# A nanobody against a Shinella DUF4926 protein

The binder covers a surface built from a short helix, several strands and their connecting loops. It is rich in histidines and tyrosines, which can both stack and form hydrogen bonds, and it also carries some charged side chains. The target is a DUF4926 domain-containing protein from an unclassified Shinella, and the binder is a 121-residue nanobody.

Target sequence: MIGQYDYIFRHYGVRPVVGGRVEHTVTGEFGTILKEADTHKHYVHVRFDGCDQPGLCHPMELDFLAPDEIEGASAPSSSGTGGTNDVA

Starting nanobody: EVQLVESGGGLVQPGGSLRLSCAASGSISNIRYEAWYRQAPGKGRELVAGILRGDITDYADSVKGRFTISRDNAKNTLYLQMNSLRPEDTAVYYCAFTTHVYHFGDEDAYWGQGTLVTVSS

Structure prediction before any mutation:
Amino acid sequence: MIGQYDYIFRHYGVRPVVGGRVEHTVTGEFGTILKEADTHKHYVHVRFDGCDQPGLCHPMELDFLAPDEIEGASAPSSSGTGGTNDVA
Amino acid sequence: EVQLVESGGGLVQPGGSLRLSCAASGSISNIRYEAWYRQAPGKGRELVAGILRGDITDYADSVKGRFTISRDNAKNTLYLQMNSLRPEDTAVYYCAFTTHVYHFGDEDAYWGQGTLVTVSS
């Protein structure tokens, strides 16, 4: 999604992808990235699972999940999992 | 009950400097993000500078290198040092504190009343 989250990309080197998944590093909650909010360009807009109201989260408090990561399931082995050799 | 009081605004010529202060009164715990926003006439409110958990700073592109955000923990006061001011910096400046790990909009933050900064020759 070119044109989404430009501030975060310029300042933190990561571009949140709309539809991508995140885990909040403080609450442990999982959510889906929405398009950036109109007024808070420095935050990631996230709909957390089980919540009707989306939240605004600082990018430094999110783990951006690779598509093959499983939230809340049994912990997978670290070998061969995740985006260690992928462009996320 | 928390009240935020901004001060330090005023009229200044281009190239000048101002320091804004935001003093918090009352009990406030677990401050996670503290920031200065501004709103120019006919425009939306925009981030100027912010501090996440007293550590990580954010700056709008238009002020980076000219403005410095800082905090005095002992006085519970947030500062914005504004140097090399330009006419486009003219706006009402607001301080805001949020205590939530994430927030659902402006209603989840404490806001000051605003202080006017006018940069004009």

All structures are predicted, and each outcome rests on a computed score for the interface, with nothing measured in a laboratory. Numbering is sequential along each chain and follows no antibody scheme. Each mutant is made from the current lead, the best design so far, and compared with it. Changed residues always belong to the binder, and the partners they contact belong to the target.

## Mutant 1: tyrosine 59 to tryptophan, histidine 103 to phenylalanine, glutamate 107 to aspartate

Tyr59 in CDR2 makes a backbone hydrogen bond to target Tyr7. In CDR3, His103 rests against target His40, Tyr43 and Leu56, pairing backbones with Leu56, while Glu107 has no stable partner.

The mutant scores level with the starting design, which remains the lead. Phe103 reproduces the histidine's contacts, Trp59 keeps the backbone bond and adds packing on target His11, and Asp107 stays unengaged.

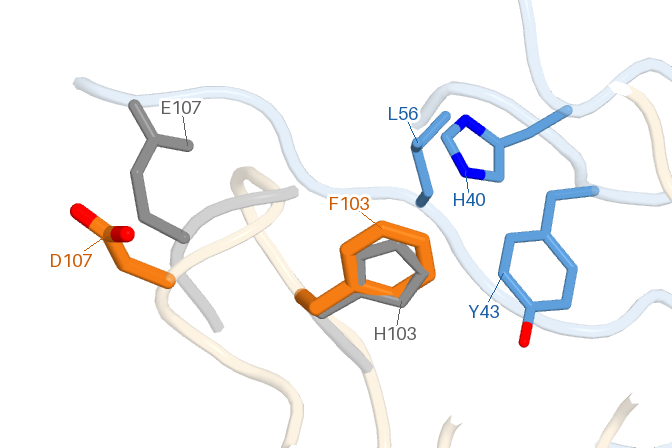
Histidine 103 to phenylalanine and glutamate 107 to aspartate near target His40, Tyr43 and Leu56, with old side chains gray, new ones orange and target residues blue. In every panel, a dashed line is a polar contact in that particular model; the discussion ignores those that don't recur across predictions.

## Mutant 2: tyrosine 33 to aspartate, isoleucine 56 to asparagine

Tyr33 in CDR1 hydrogen-bonds to target His42 and packs against His42, Tyr43 and His58. Ile56 in CDR2 lies on target Tyr12 and Met60.

This pair is inferior by the score, and the binder cannot be placed reliably. Making both side chains polar and trimming the ring may remove too much packing.

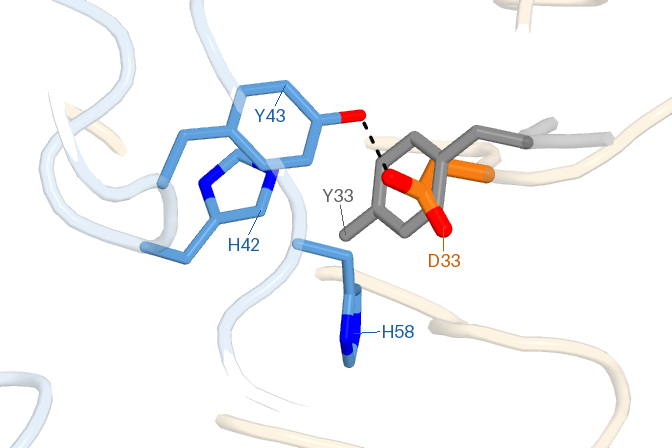
Tyrosine 33 to aspartate beside target His42, Tyr43 and His58.

## Mutant 3: tyrosine 33 to aspartate, isoleucine 56 to asparagine, tyrosine 59 to tryptophan

The same two packing residues change, now along with Tyr59, the backbone partner of target Tyr7.

The score is about the same as the lead's, so nothing is adopted. Asp33 hydrogen-bonds to target Tyr43, Asn56 only grazes His58, and Trp59 again reaches His11. Only Trp59 separates this mutant from the previous one, so its larger ring probably offsets the loss.

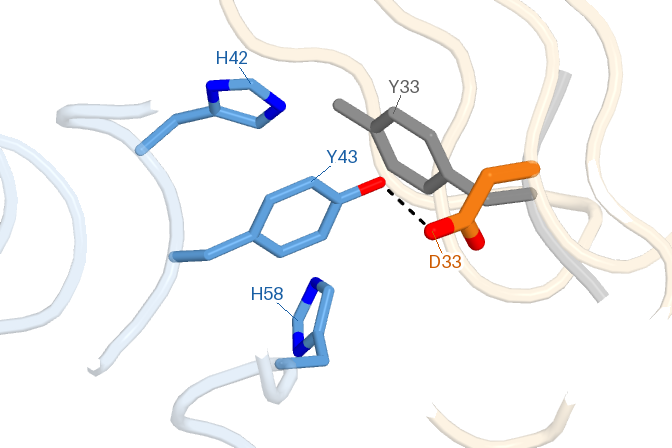
Tyrosine 33 to aspartate with target His42, Tyr43 and His58.

## Mutant 4: leucine 52 to lysine, valine 101 to leucine, phenylalanine 104 to glutamate

Leu52 in CDR2 touches target His58 and Glu61. In CDR3, Val101 meets target His24, Val26 and Thr27, and Phe104 covers Gln53, Pro54 and Gly55.

A weaker binder is expected, and its position is uncertain. Putting charges at two hydrophobic packing positions is a plausible cause.

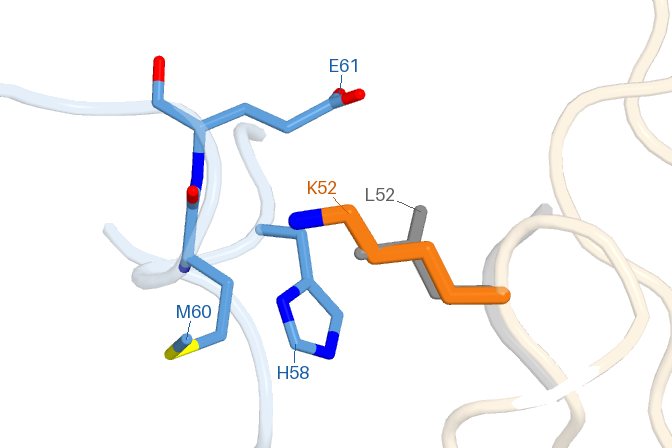
Leucine 52 to lysine, laid onto the earlier design's pose, near target His58, Met60 and Glu61.

## Mutant 5: tyrosine 33 to serine, tyrosine 102 to phenylalanine

Tyr33 sits against target His42, Tyr43 and His58. Tyr102 in CDR3 hydrogen-bonds to target Glu29 and packs on Phe48 and Cys57.

The mutant scores below the lead, with no dependable model of the complex. Serine gives up a ring and phenylalanine lacks the hydroxyl for Glu29, so either could be responsible.

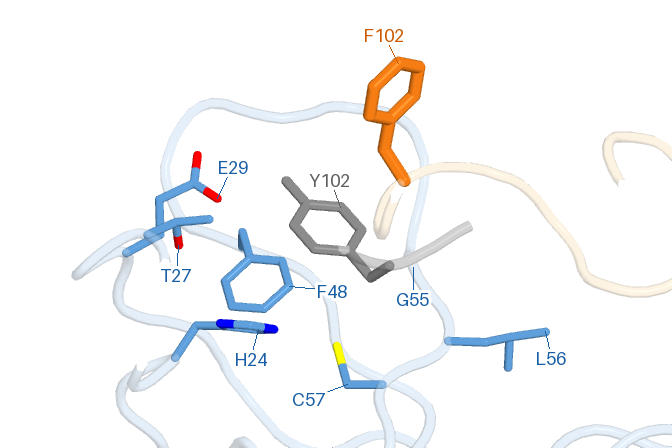
Tyrosine 102 to phenylalanine, laid onto the earlier design's pose, near target Glu29, Phe48 and Cys57.

## Mutant 6: tyrosine 33 to valine, tyrosine 59 to methionine, valine 101 to tyrosine

Tyr33 contacts target His42, Tyr43 and His58, Tyr59 bonds to Tyr7, and Val101 fits against His24, Val26 and Thr27.

By the score this combination is inferior, and its placement is unresolved. Two rings disappear and another enters a possibly tight site, but their effects cannot be separated.

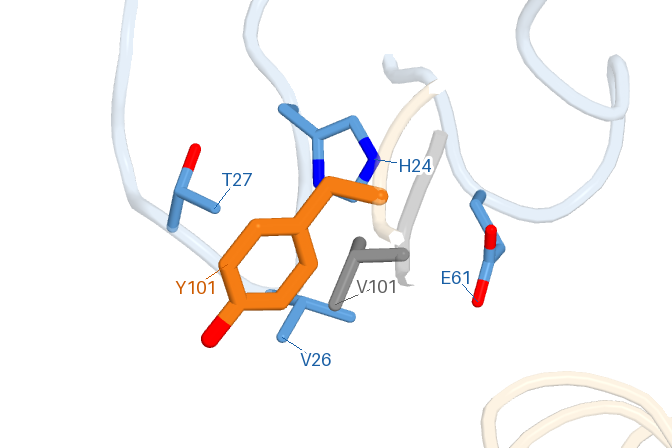
Valine 101 to tyrosine beside target His24, Val26 and Thr27.

## Mutant 7: tyrosine 59 to tryptophan, histidine 103 to phenylalanine, alanine 109 to leucine

Tyr59 bonds to target Tyr7, and His103 lies against His40, Tyr43 and Leu56. Ala109 in CDR3 makes no lasting contact.

The mutant scores above the starting design and becomes the current lead, with all three changes carried forward. Trp59 and Phe103 behave as in mutant 1, and Leu109 just brushes target His40. That comparison points to Leu109, or to retaining Glu107. So light a contact explains little, though leucine might support the loop's shape.

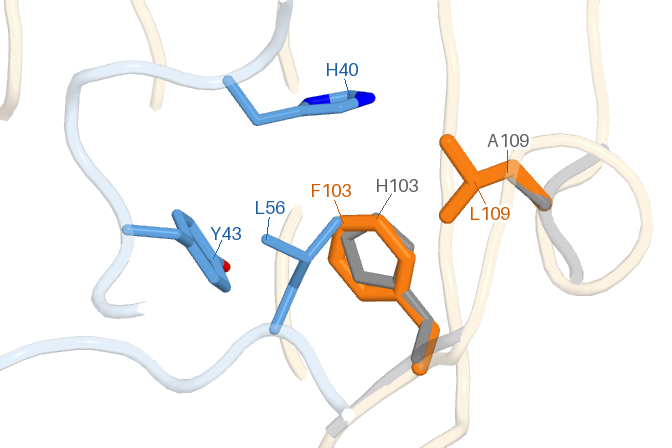
Histidine 103 to phenylalanine and alanine 109 to leucine near target His40, Tyr43 and Leu56.

## Mutant 8: threonine 57 to valine, aspartate 58 to glutamate, aspartate 106 to tyrosine

In CDR2, Thr57 skims target Tyr12, while Asp58 hydrogen-bonds to Tyr12 and His58 and packs on His42. Asp106 in CDR3 hydrogen-bonds to target His40.

These changes are expected to give a weaker binder. Glu58 and Tyr106 preserve the hydrogen bonds, and Tyr106 adds packing on target His40, but Glu58 leaves His42 and Val57 loses touch. Such small differences do not clearly explain the drop.

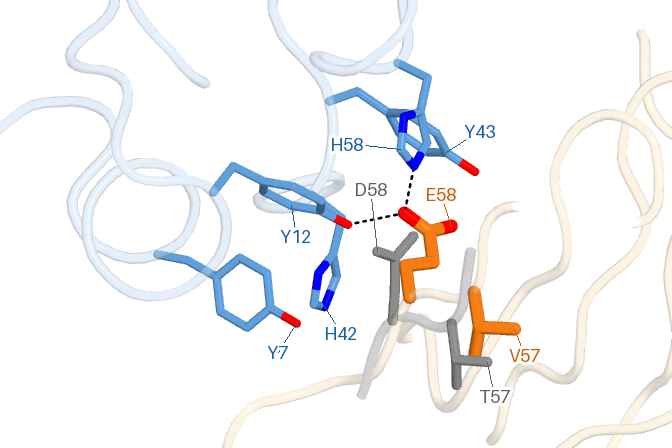
Aspartate 58 to glutamate and threonine 57 to valine near target Tyr12, His42 and His58.

## Mutant 9: tyrosine 102 to methionine, phenylalanine 103 to histidine, phenylalanine 104 to tryptophan

These CDR3 rings span the target from Glu29, Phe48 and Cys57 (Tyr102), through His40, Tyr43 and Leu56 (Phe103), to Gln53, Pro54 and Gly55 (Phe104).

The score falls below the lead's. Met102 loses target Glu29, His103 loses His40, and Trp104 retains only Gly55. The loop apparently fits less closely along its length.

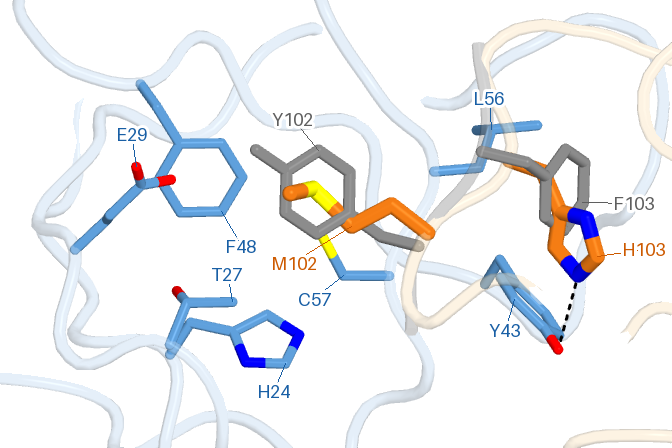
Tyrosine 102 to methionine and phenylalanine 103 to histidine near target Glu29, Tyr43, Phe48 and Leu56.

## Mutant 10: arginine 32 to histidine, leucine 52 to isoleucine

Arg32 in CDR1 forms a salt bridge with target Glu61, and Leu52 touches His58 and Glu61.

The score is essentially unchanged, and the lead stays. His32 hydrogen-bonds to and packs on target Glu61, while Ile52 keeps His58. A polar partner may be enough at position 32, perhaps because binder Arg53 also pairs with that glutamate.

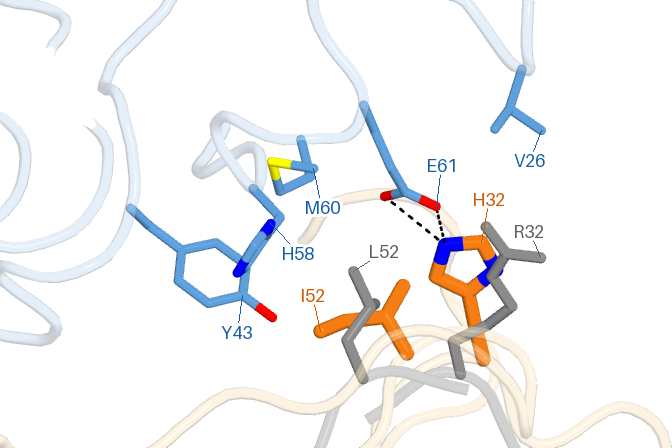
Leucine 52 to isoleucine and arginine 32 to histidine near target His58 and Glu61.

## Mutant 11: tyrosine 33 to tryptophan, aspartate 58 to asparagine

Both residues touch target His42. Tyr33 also covers Tyr43 and His58, and Asp58 hydrogen-bonds to Tyr12 and His58.

This mutant scores far below the lead and yields no trustworthy arrangement. Asparagine is close to aspartate in size, so crowding by tryptophan is a reasonable but unproven explanation.

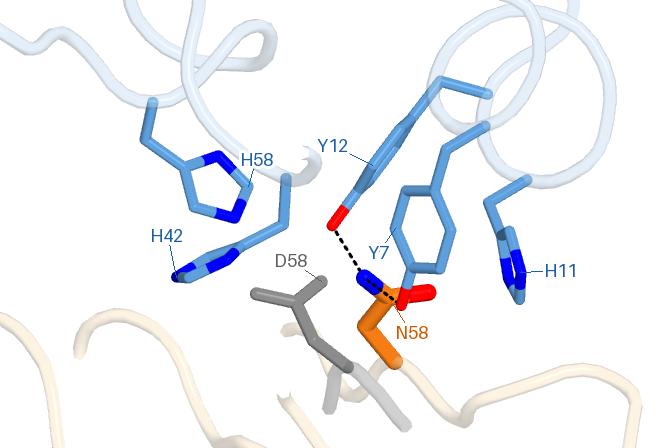
Aspartate 58 to asparagine beside target Tyr12, His42 and His58.

## Mutant 12: aspartate 58 to methionine, tyrosine 102 to asparagine, phenylalanine 104 to tyrosine

Asp58 hydrogen-bonds to target Tyr12 and His58, Tyr102 bonds to Glu29 beside Phe48 and Cys57, and Phe104 covers Gln53 through Gly55.

The result is inferior by the score. Met58 packs on target Tyr43 and His58 without hydrogen bonding. Asn102 bonds to His24 but loses Glu29 and Phe48, and Tyr104 holds only Gln53. The new contacts seem a poor exchange for the old.

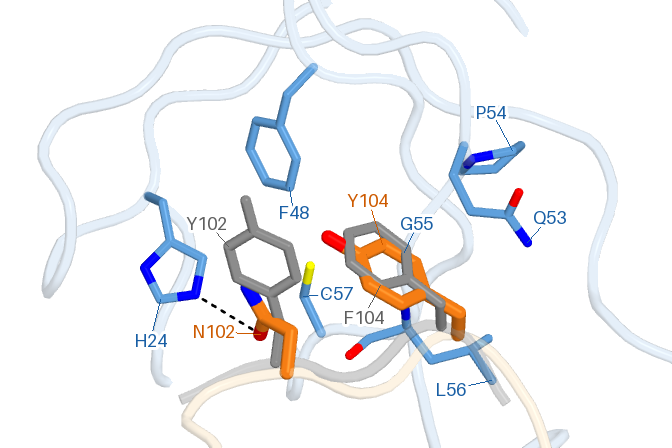
Tyrosine 102 to asparagine and phenylalanine 104 to tyrosine near target His24, Phe48, Gln53 and Cys57.

## Mutant 13: tyrosine 33 to leucine, leucine 109 to threonine

Tyr33 bonds to target His42 and packs beside Tyr43 and His58, whereas Leu109 lightly meets His40.

A much weaker binder is expected, with no clear position on the target. Leucine cannot supply a side-chain hydrogen bond at 33, and threonine may remove support from CDR3.

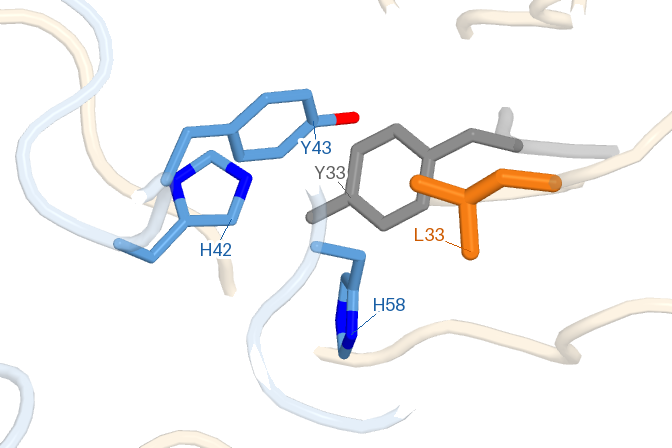
Tyrosine 33 to leucine beside target His42, Tyr43 and His58.

## Mutant 14: tyrosine 33 to aspartate, glutamate 107 to aspartate

Tyr33 lies against target His42, Tyr43 and His58, and Glu107 has no regular partner.

The mutant is superior by the score and takes over as lead with both changes. Asp33 hydrogen-bonds to and packs on target Tyr43, while Asp107 remains free. Nearby, binder Leu52 gains His42 and Arg53 gains His58, although Asp58 lets go of both. The shorter side chain may let CDR2 settle differently. Unlike mutants 2 and 3, this design retains Ile56 and carries Phe103 and Leu109, so aspartate's value probably depends on context.

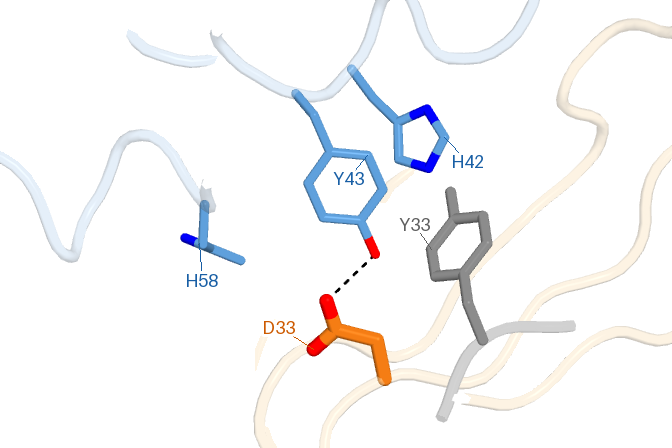
Tyrosine 33 to aspartate among target His42, Tyr43 and His58.

## Mutant 15: isoleucine 56 to tryptophan, aspartate 58 to asparagine, histidine 100 to serine

Ile56 rests on target Tyr12 and Met60, and Asp58 now packs on Tyr7 and bonds to Tyr12. His100 in CDR3 hydrogen-bonds to the backbone of Thr84 in the target's tail.

This design is expected to be a stronger binder, and all three changes enter the new lead. Trp56 spans target His58 and Met60, Asn58 keeps its predecessor's contacts and adds His42, and Ser100 makes none. Fuller CDR2 packing is a likely reason, though no single change is isolated. Asn58 is evidently acceptable here, which strengthens the suspicion of Trp33 in mutant 11.

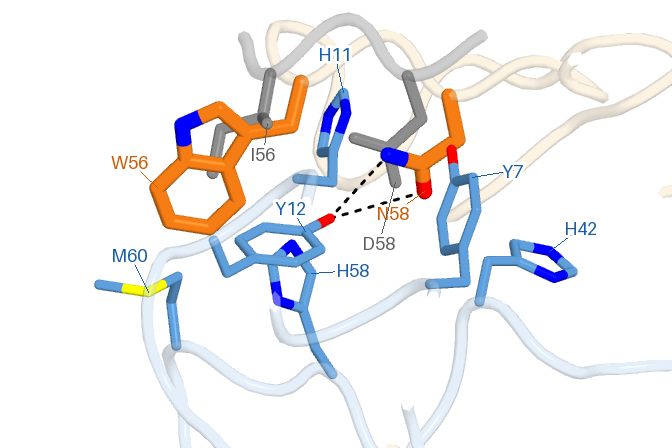
Aspartate 58 to asparagine and isoleucine 56 to tryptophan near target Tyr12, His42, His58 and Met60.

## Mutant 16: tyrosine 102 to leucine, phenylalanine 104 to tyrosine, leucine 109 to phenylalanine

Tyr102 bonds to target Glu29 amid His24, Phe48, Gly55 and Cys57. Phe104 covers Gln53 through Gly55, and Leu109 grazes His40.

The score drops far below the lead's. Tyr104 keeps the old contacts, but Leu102 reaches only target His24, Thr27 and Phe48. Phe109 and binder Phe103 both lose His40. Loss of the Glu29 bond and a shifted loop may both contribute.

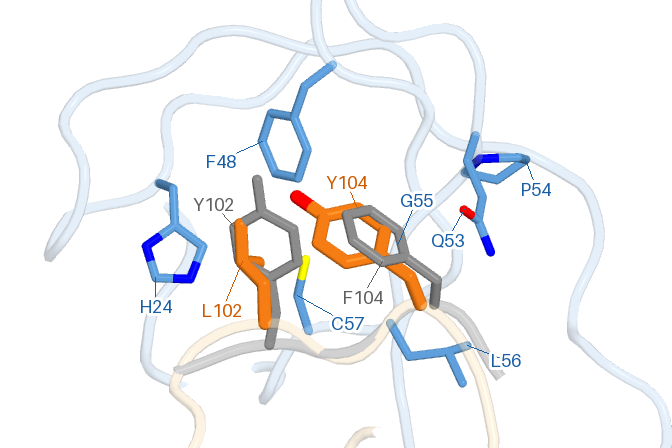
Tyrosine 102 to leucine and phenylalanine 104 to tyrosine near target His24, Phe48, Gln53 and Pro54.

## Mutant 17: valine 101 to glutamine, leucine 109 to histidine

Val101 packs against target Val26, and Leu109 sits at the edge of His40.

The pair is far inferior by the score, and the complex is poorly defined. Both changes replace aliphatic side chains with polar ones, but the sparse contacts do not account for so large an effect.

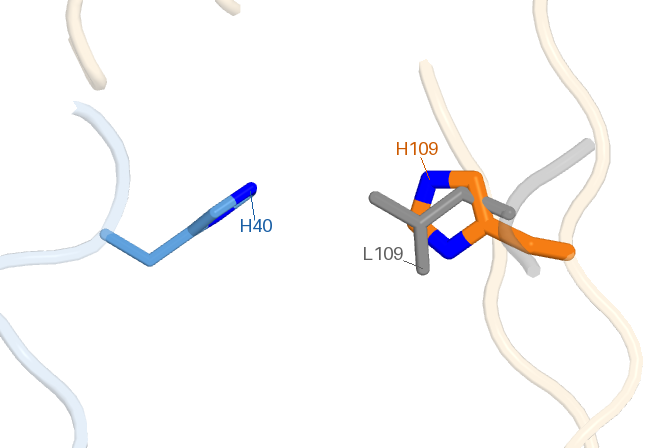
Leucine 109 to histidine, laid onto the earlier design's pose, beside target His40.

## Mutant 18: leucine 52 to serine, tryptophan 59 to valine, leucine 109 to arginine

Leu52 nestles against target His42, Tyr43 and His58. Trp59 bonds to Tyr7 and covers His11, and Leu109 brushes His40.

The mutant is expected to be a far weaker binder, and no convincing placement emerges. Shrinking two packing residues probably loosens CDR2, and the new charge may disturb CDR3.

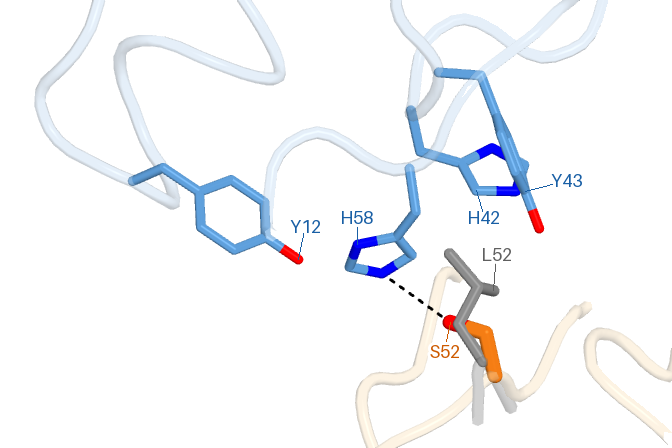
Leucine 52 to serine near target His42, Tyr43 and His58.

## Mutant 19: aspartate 33 to arginine, arginine 53 to glycine, aspartate 106 to tyrosine

Asp33 hydrogen-bonds to target Tyr43, and Asp106 to His40. Arg53 in CDR2 packs on target His58 and forms a salt bridge with Glu61.

This combination scores far below the lead and leaves the binder's position in doubt. Glycine removes the salt bridge and arginine brings length and opposite charge to position 33, so several causes are possible.

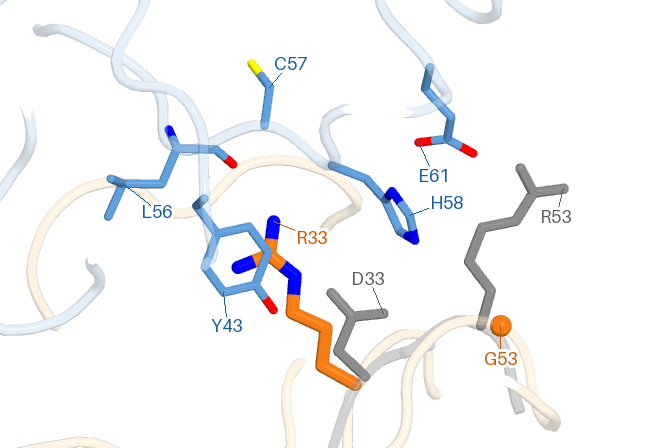
Aspartate 33 to arginine and arginine 53 to glycine, laid onto the earlier design's pose, near target Tyr43, His58 and Glu61.

## The resulting design

Mutant 15 is the best overall, carrying Asp33, Trp56, Asn58, Trp59, Ser100, Phe103, Asp107 and Leu109. It scores far above the starting nanobody, although its predicted interface is only moderately confident.

Final sequence: EVQLVESGGGLVQPGGSLRLSCAASGSISNIRDEAWYRQAPGKGRELVAGILRGDWTNWADSVKGRFTISRDNAKNTLYLQMNSLRPEDTAVYYCAFTTSVYFFGDDDLYWGQGTLVTVSS

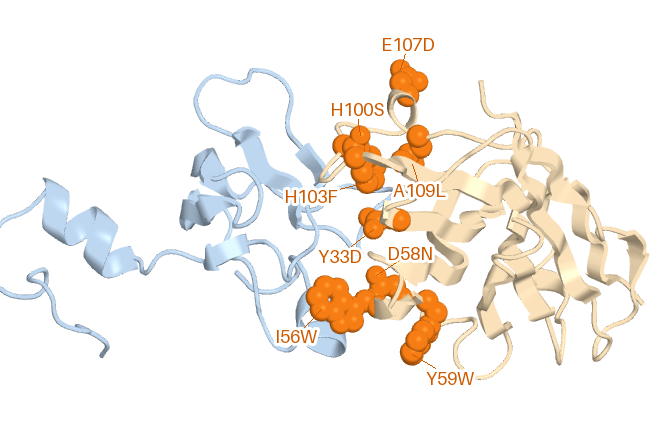
The whole final complex, with the target pale blue, the binder pale orange and side chains that differ from the start as orange spheres.

## What this target wants from a binder

The predictions favor a run of rings in CDR3: Tyr102 bonded to target Glu29, Phe103 against His40, Tyr43 and Leu56, and Phe104 over Gln53 through Gly55. In CDR2 they favor hydrophobic bulk, with leucine or isoleucine at 52, Trp56 on target His58 and Met60, and Trp59 on His11.

Polar contacts complete the modelled interface. Binder Asp33 bonds to target Tyr43, Asn58 to Tyr12 and Asp106 to His40. Binder Arg32 and Arg53 pair with target Glu61, and binder Asp61 with Arg10. In the framework, Tyr37 and Leu47 pack against target His42.

The predictions argue against replacing binder Val101, Tyr102, Phe104 or Leu109, against serine or lysine at 52, and against serine, valine, leucine, tryptophan or arginine at 33. Every mutant with such a change scores lower, but each also carries other changes, so these are patterns across combinations, and the effect of any one residue remains uncertain.